Mutations in a minibinder against a calcineurin-like phosphoesterase domain-containing protein from Pseudomonadota

Target sequence: MQAIYFCGDTHGNFQHVIDAVLDKRPAAIIFLGDLQARQPLEMELEAIVDLTEVWYIHGNHDTDTDADYDHLFGSALAGRNLHGRIVDVAGYRIAGLGGVFRGHIWMPPGPKKFQTQREYTQKAGKENRWRDGLPRKHYSSIFPTDYNYLASQRADILVTHEAPSAHPHGFATIDELARSMRVSRSFHGHHHDRIDYSEHQERLGFKAQGVGLCGVSDIDGNVIVAGKHDHEVPWATLHRRR

Starting binder: MTKEEYIKFIAKDMADKLDTEEELKHVMRKEFKHFIADLKKAEDPEEFEKLFIKYRKVLMEFFEKKMKKEGILQ

Computed backbone of the complex, before any changes:
Amino acid sequence: MQAIYFCGDTHGNFQHVIDAVLDKRPAAIIFLGDLQARQPLEMELEAIVDLTEVWYIHGNHDTDTDADYDHLFGSALAGRNLHGRIVDVAGYRIAGLGGVFRGHIWMPPGPKKFQTQREYTQKAGKENRWRDGLPRKHYSSIFPTDYNYLASQRADILVTHEAPSAHPHGFATIDELARSMRVSRSFHGHHHDRIDYSEHQERLGFKAQGVGLCGVSDIDGNVIVAGKHDHEVPWATLHRRR
Amino acid sequence: MTKEEYIKFIAKDMADKLDTEEELKHVMRKEFKHFIADLKKAEDPEEFEKLFIKYRKVLMEFFEKKMKKEGILQ
Repeated sequence: MQAIYFCGDTHGNFQHVIDAVLDKRPAAIIFLGDLQARQPLEMELEAIVDLTEVWYIHGNHDTDTDADYDHLFGSALAGRNLHGRIVDVAGYRIAGLGGVFRGHIWMPPGPKKFQTQREYTQKAGKENRWRDGLPRKHYSSIFPTDYNYLASQRADILVTHEAPSAHPHGFATIDELARSMRVSRSFHGHHHDRIDYSEHQERLGFKAQGVGLCGVSDIDGNVIVAGKHDHEVPWATLHRRR
Repeated sequence: MTKEEYIKFIAKDMADKLDTEEELKHVMRKEFKHFIADLKKAEDPEEFEKLFIKYRKVLMEFFEKKMKKEGILQ
């Protein structure tokens, strides 16, 4: 089987991914958000763009500054964002839901204030526009229309930035998406800890994995590159019930 | 992450996710200070989890009241 690497939050650090691709030559890599590239993403990944398929979802920090936004959403790899899509990657149908839930838009189980980006810009007024569109931060907010589209489709793997309910600060709404799509596996970033959700697999209905800060895992959950906090027992999981 | 790292992380994450109108930002900043103070006092993981659930519930209640006041939620 062709290998796919899932890359946790990089926050501007790409050398560990470059080294892994040069060493192992996976068929594809998928970033799980918060890339925060310091130059256009194709330039960050120049050494490997011809060696592997590059895919990603955005995270909440990919809209922190104009530079963060432009280096990802305005990059030559802008078309490689999986957010709101299902794409054939190395023989797998992979769905992506980038960004985070935000209460100003929709924070489950709270109300869906705005269904679409267009609805927001029409109702929010001129003062809440950035470059004639959304406030920059809301390009990393999850809108119901994108969620609902994905929920009506099927895929093998779901990648998200937000965590499933098995994480103390995760969302049952992510579980529901994964189940509705009938995925066998999900991978998420955001929380910076490597987390194996195997003890929750039966209840969840799929195999979930959290990939740590600057970590890289393969499709089976094997660690390819240890994340920066992976040597620690995650504090967030110490108070989870068995 | 360690306890201190996690507290800083999740406080910032929740603040970003609950960022609303300027009026609510002021109220939420005050609730944040109480939340951070309570988290620093927590002695065991179970107490920590209860505080986090409480904090999330309080903020969602503020958000719901604001939406009802604005006529967005019935």

All structures and outcomes here are computational, coming from prediction rather than from an assay.

Step 1. Flag on Asp13Ile: possible affinity loss, as predicted against the starting design, the first reference. The mutation replaced a carboxylate in binder helix 1 with a branched hydrocarbon. Neither version had a reliably placed complex, so contacts could not explain the drop. The reference was unchanged.

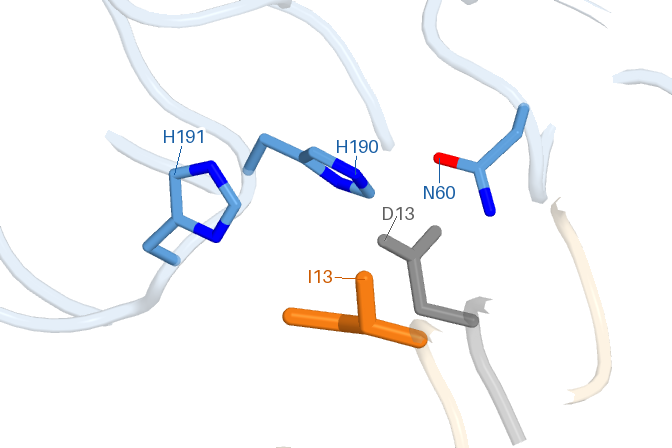
Asp13Ile with target Asn60, His190 and His191, showing the old side chain in gray, the new one in orange and the target's residues in blue. Only one of the repeated predictions is pictured each time, with dashes for its possible hydrogen bonds; only those that persist from model to model count as bonds in the text.

Step 2. The Met67Phe variant of the binder roughly kept its predicted affinity. An aromatic ring replaced a flexible side chain in helix 4, but the binder's position on the target remained uncertain, leaving no contacts to interpret. Met67 stayed.

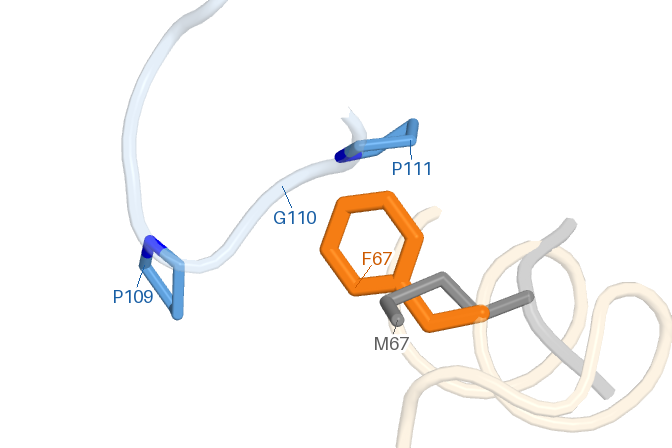
Met67Phe with target Pro109, Gly110 and Pro111, the old binder laid onto the new pose.

Step 3. Due to Phe9Gln, the predicted interaction was undermined. Helix 1 gave up a large hydrophobic ring for a polar amide. With neither complex modelled dependably, the loss could not be traced to a contact. Phe9 was retained.

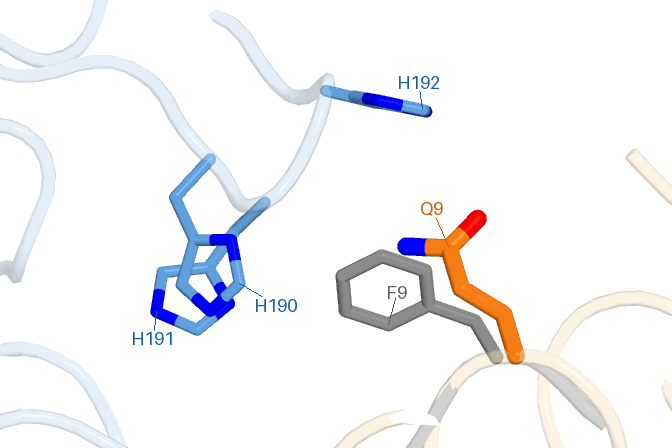
Phe9Gln with target His190, His191 and His192.

Step 4. Flag on Phe63Asp: a large predicted affinity gain. The binder now took up a well-defined position, with Asp63 in helix 4 hydrogen bonding to target His104. A carboxylate can accept a hydrogen bond from histidine where a phenyl ring offers no comparable partner, which may have helped settle the complex, although one bond need not explain the whole gain. This variant became the reference.

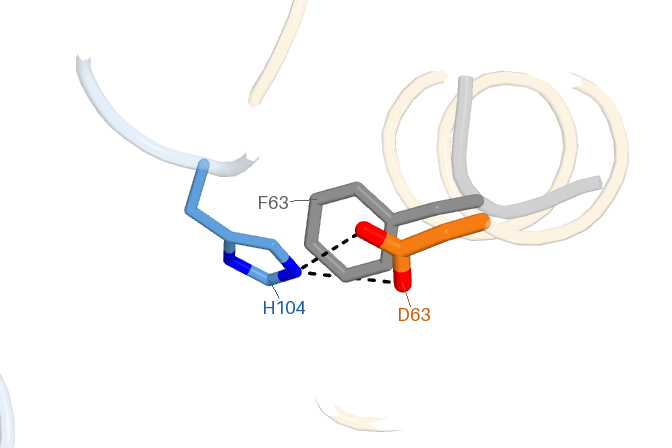
Phe63Asp with target His104, the old binder laid onto the new pose.

Step 5. The Lys17Met variant held about the same predicted affinity. In helix 1, Lys17 had packed against target Val100 and Met107 and formed a salt bridge with Glu162. Methionine kept the Met107 contact and a backbone hydrogen bond to target Gly103, but lost the other two. Neighbouring binder residues gained backbone hydrogen bonds, perhaps compensating. The mutation was not carried forward.

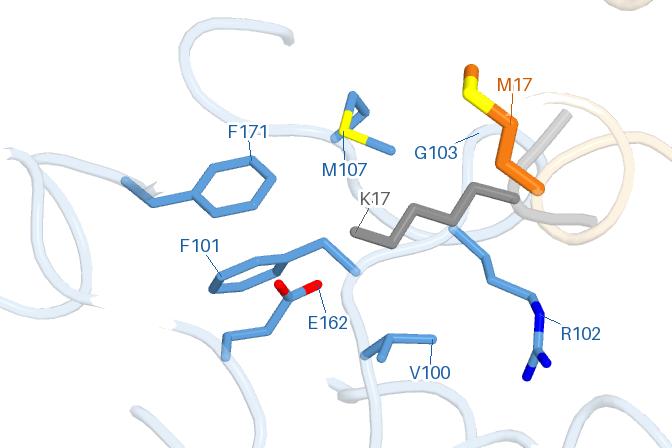
Lys17Met with target Val100, Phe101, Arg102, Gly103, Met107, Glu162 and Phe171.

Step 6. Due to Lys3Phe, the modelled interaction was severely weakened. Both side chains rested against target Trp235 from the start of helix 1. However, binder Met1 lost its contacts with target Asp193 and His229 while gaining a backbone hydrogen bond to Trp235. The rigid ring may have displaced the binder's N-terminus. Lys3 stayed.

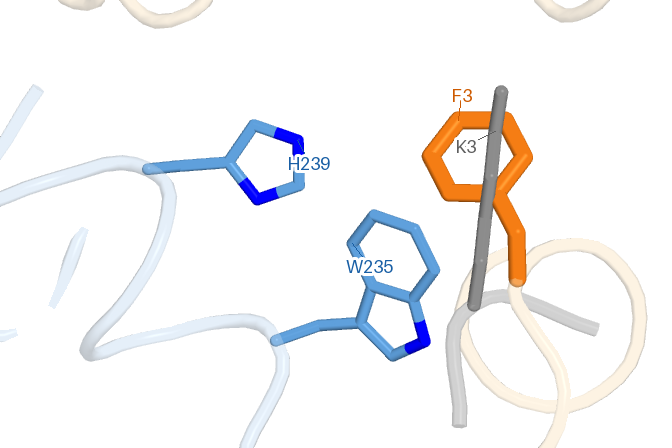
Lys3Phe with target Trp235 and His239.

Step 7. Flag on Glu49Val: possible affinity loss in the prediction. Glu49, in helix 4, had packed against target Pro168, and valine touched both Pro168 and His169. The extra packing brought no benefit, suggesting that this site preferred a polar or acidic group to more hydrocarbon. The reference stood.

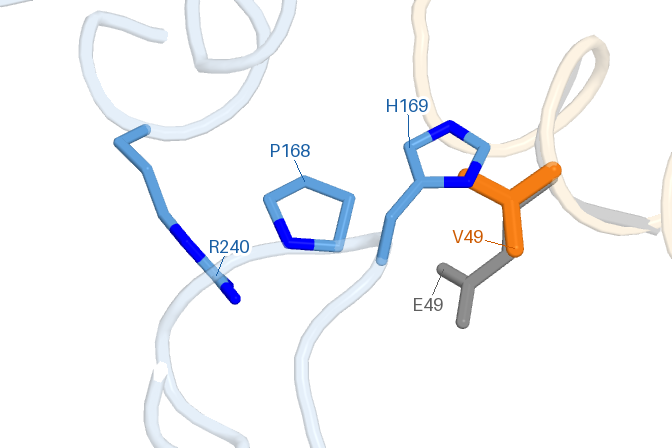
Glu49Val with target Pro168, His169 and Arg240.

Step 8. The Met67Thr variant lost much of its predicted affinity. Met67 had reached from helix 4 to target His104, whereas threonine made no consistent contact. Binder Asp19 also lost its salt bridge to target Lys137. Threonine was probably too short, and its branching is less favorable in a helix. Bulky phenylalanine had been tolerated here, though only in the uncertain starting complex. Met67 was kept.

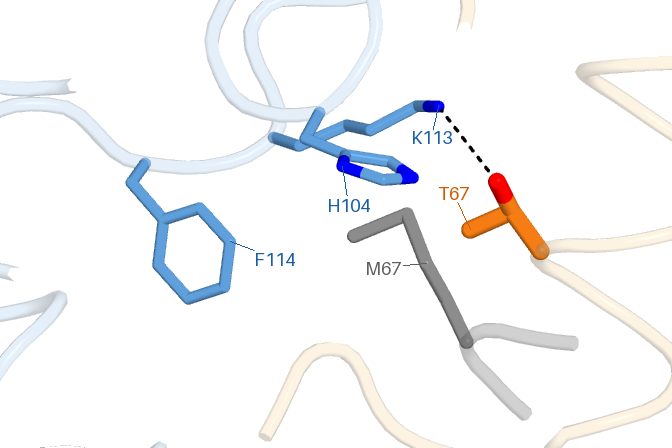
Met67Thr with target His104, Lys113 and Phe114.

Step 9. Due to Glu64Val, the computed interaction was strongly undermined. Glu64, in helix 4, had both packed against target Lys113 and formed a salt bridge with it; valine only grazed it. Binder Asp63 picked up a salt bridge to Lys113 but lost its hydrogen bond to His104. One acid apparently could not cover both partners. Glu64 remained.

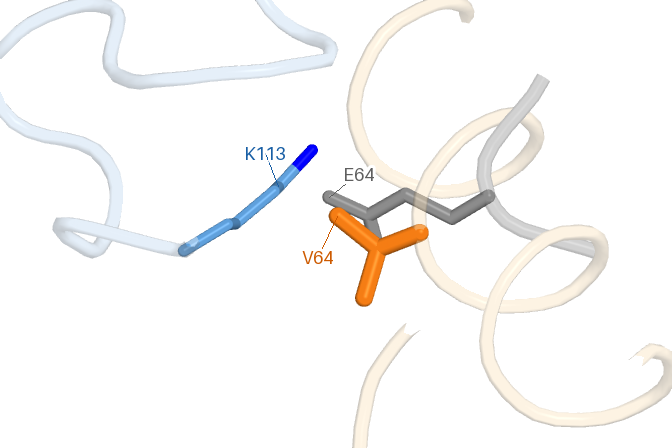
Glu64Val with target Lys113.

Step 10. Flag on Glu64Phe: a large predicted affinity loss. Phenylalanine preserved the packing against target Lys113 but could not form the salt bridge. Together with the valine result, this suggested that the negative charge mattered more than bulk at binder position 64. The mutation was dropped.

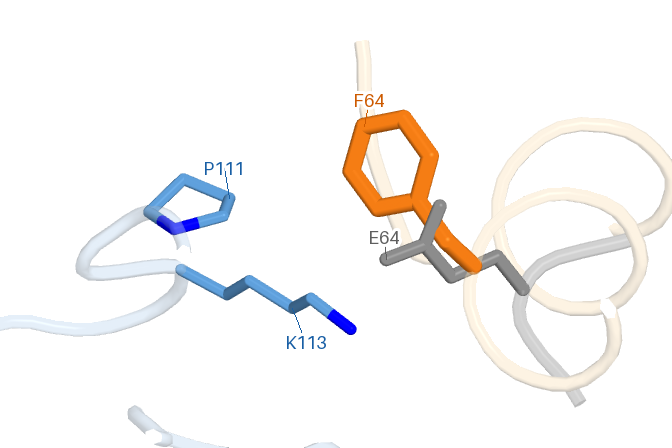
Glu64Phe with target Pro111 and Lys113.

Step 11. The Asp13Gln variant fell sharply in predicted affinity. Asp13 had hydrogen bonded to target His190, and glutamine bonded to both His190 and His191. Meanwhile, binder Met1 came away from target Asp193 and His229, and binder Asp16 moved close to the like-charged target Asp64. Losing the charge, perhaps along with a shift of helix 1, seemed to outweigh the added hydrogen bonds. Asp13 stayed.

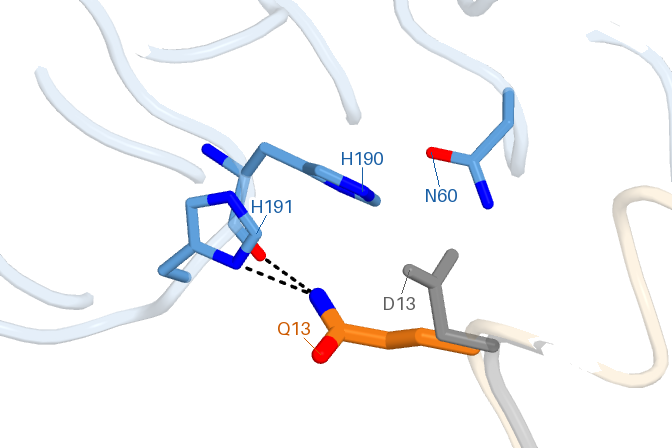
Asp13Gln with target Asn60, His190 and His191.

Step 12. Due to Glu49Asp, the predicted interaction was reinforced. Where glutamate had only packed against target Pro168, aspartate hydrogen bonded to His169 and formed a salt bridge with Arg240. Binder Pro45 also met Arg240, and binder Tyr6 gained a hydrogen bond to His169. The shorter side chain probably placed the same charge better, offering polar bonds that valine could not. The reference now carried Phe63Asp + Glu49Asp.

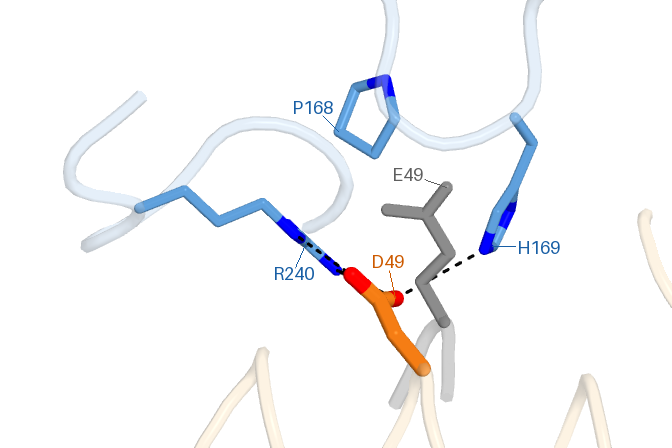
Glu49Asp with target Pro168, His169 and Arg240.

Step 13. Flag on Asp13Asn: a steep drop in predicted affinity. Asparagine, nearly the same size as aspartate but neutral, lost the hydrogen bond to target His190 and only brushed His190 and His191. Binder Met1 again lost contacts, here with target His192 and Asp193. Isoleucine, glutamine and asparagine had all fared worse, pointing to a need for the carboxylate. The reference was unchanged.

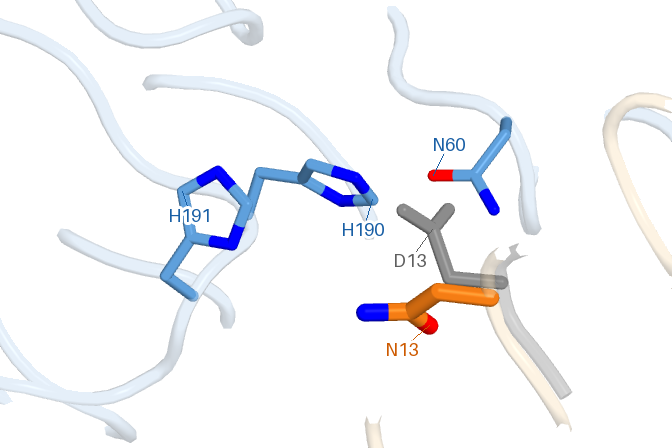
Asp13Asn with target Asn60, His190 and His191.

Step 14. The Lys3Ile variant suffered a large loss of predicted affinity. Isoleucine still lay against target Trp235, but binder Met1 let go of target His192 and Asp193. As with phenylalanine, hydrophobic contact alone was insufficient. Lysine's flexibility or charge may have helped seat the N-terminus, and it was retained.

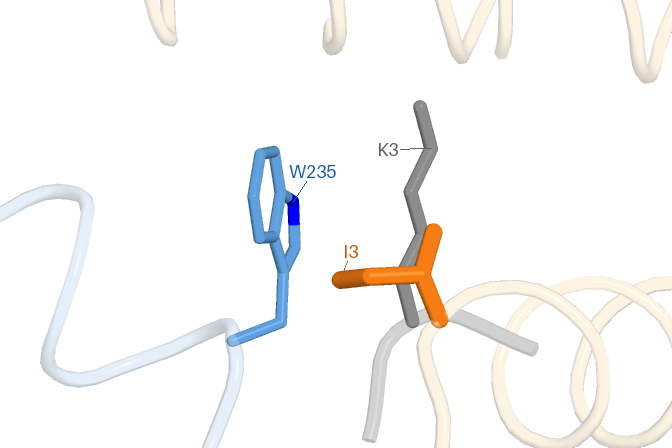
Lys3Ile with target Trp235.

Step 15. Due to Glu21Asp, the modelled interaction was weakened. Glu21, in helix 2, had formed a salt bridge with target Lys137, while aspartate found no lasting partner. The shortening that had helped at position 49 apparently left this charge out of reach. Glu21 stayed.

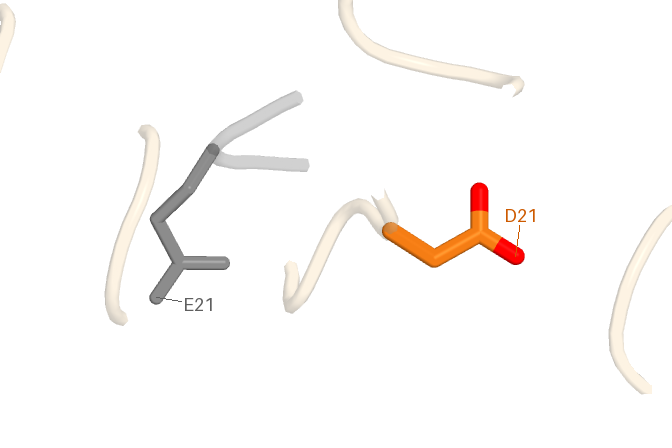
Glu21Asp, the old binder laid onto the new pose, with no target residue close enough to be drawn.

Step 16. Flag on Ile10Asp: a major predicted affinity loss. Ile10, in helix 1, had packed against target His169. Aspartate kept that contact and added a hydrogen bond, but the salt bridge from binder Glu64 to target Lys113 disappeared. Placing a charge among the hydrophobic groups around His169 may have cost more than the bond returned. The mutation was discarded.

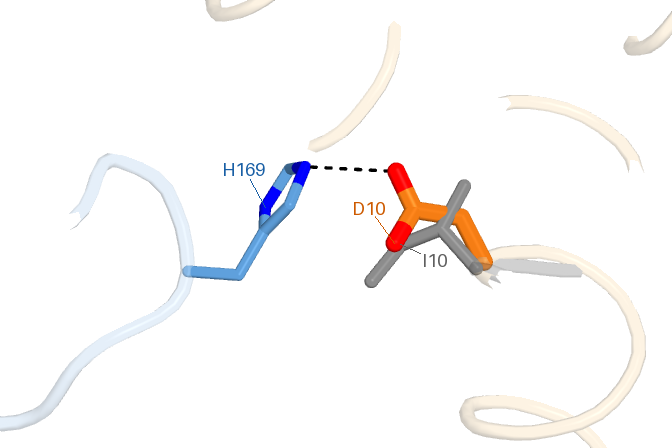
Ile10Asp with target His169.

Step 17. The Ile72Glu variant lost a great deal of predicted affinity. Ile72, in the binder's C-terminal loop, had packed against target Phe114. Glutamate gave up that contact and made only a glancing one with target His104. The aromatic ring presumably favored a nonpolar neighbour, and Ile72 was kept.

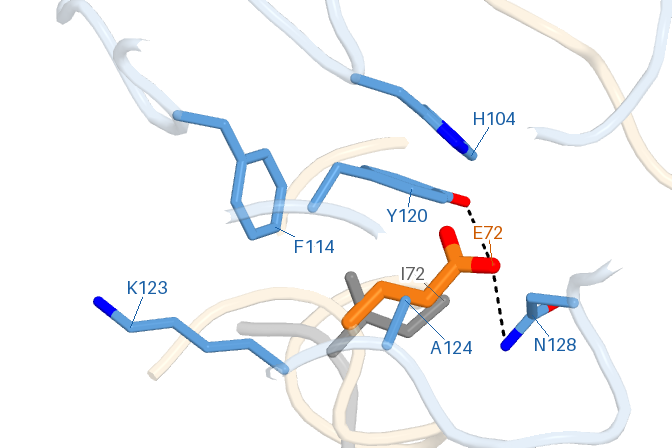
Ile72Glu with target His104, Phe114, Tyr120, Lys123, Ala124 and Asn128.

Step 18. Due to Gly71Ala, the predicted interaction was badly undermined. Gly71, in the same loop, had only skimmed target Lys123, and alanine had no stable contact. Binder Glu64 also lost its salt bridge to target Lys113. The local contacts explained little, but glycine may have allowed a backbone turn that alanine resists. The reference stood.

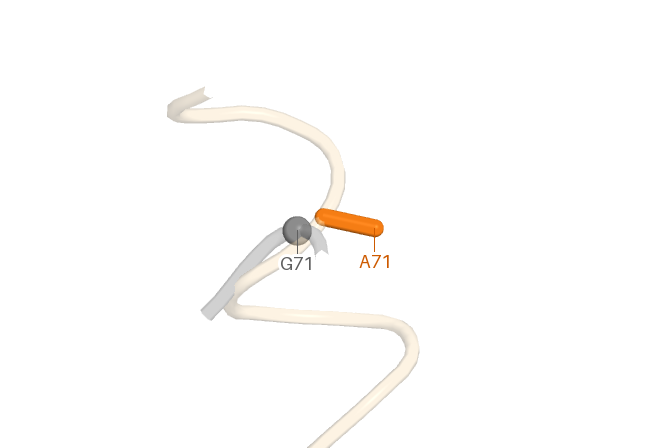
Gly71Ala, the old binder laid onto the new pose, with no target residue close enough to be drawn.

The best design overall was Phe63Asp + Glu49Asp, from step 12. It had a confidently modelled interface and far better predicted binding than the start.

Final binder: MTKEEYIKFIAKDMADKLDTEEELKHVMRKEFKHFIADLKKAEDPEEFDKLFIKYRKVLMEFDEKKMKKEGILQ

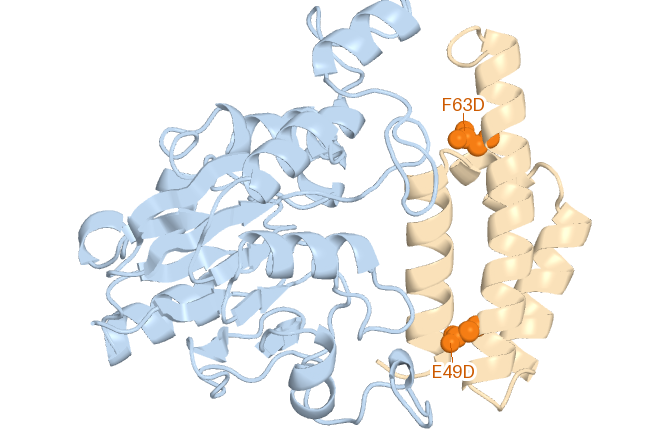
The whole final complex, with the target in pale blue, the binder in pale orange and the side chains that differ from the start as orange spheres.

For this target, the predictions favored acids of the right length facing histidines and basic residues. Aspartate suited binder position 63 opposite target His104, position 49 opposite His169 and Arg240, and position 13 opposite His190. The longer glutamate suited position 64 opposite target Lys113 and position 21 opposite Lys137.

They also favored nonpolar packing between those polar contacts: binder Ile10 on target His169, Met67 on His104 and Ile72 on Phe114. Binder Phe9 lay against target His190, His191 and His192, although it was varied only before the complex settled. Binder Tyr6, Phe48 and Phe52 surrounded target His169 but were never mutated. Lysine was preferred at position 3, beside target Trp235, and glycine at 71, while position 17 accepted lysine or methionine.

The predictions argued against neutralizing positions 13, 49 or 64, shortening 21 or 67, putting acids at 10 or 72, and making position 3 hydrophobic. Several large predicted losses also came with binder Met1 leaving target Asp193, so an added local contact was a poor guide when contacts elsewhere gave way.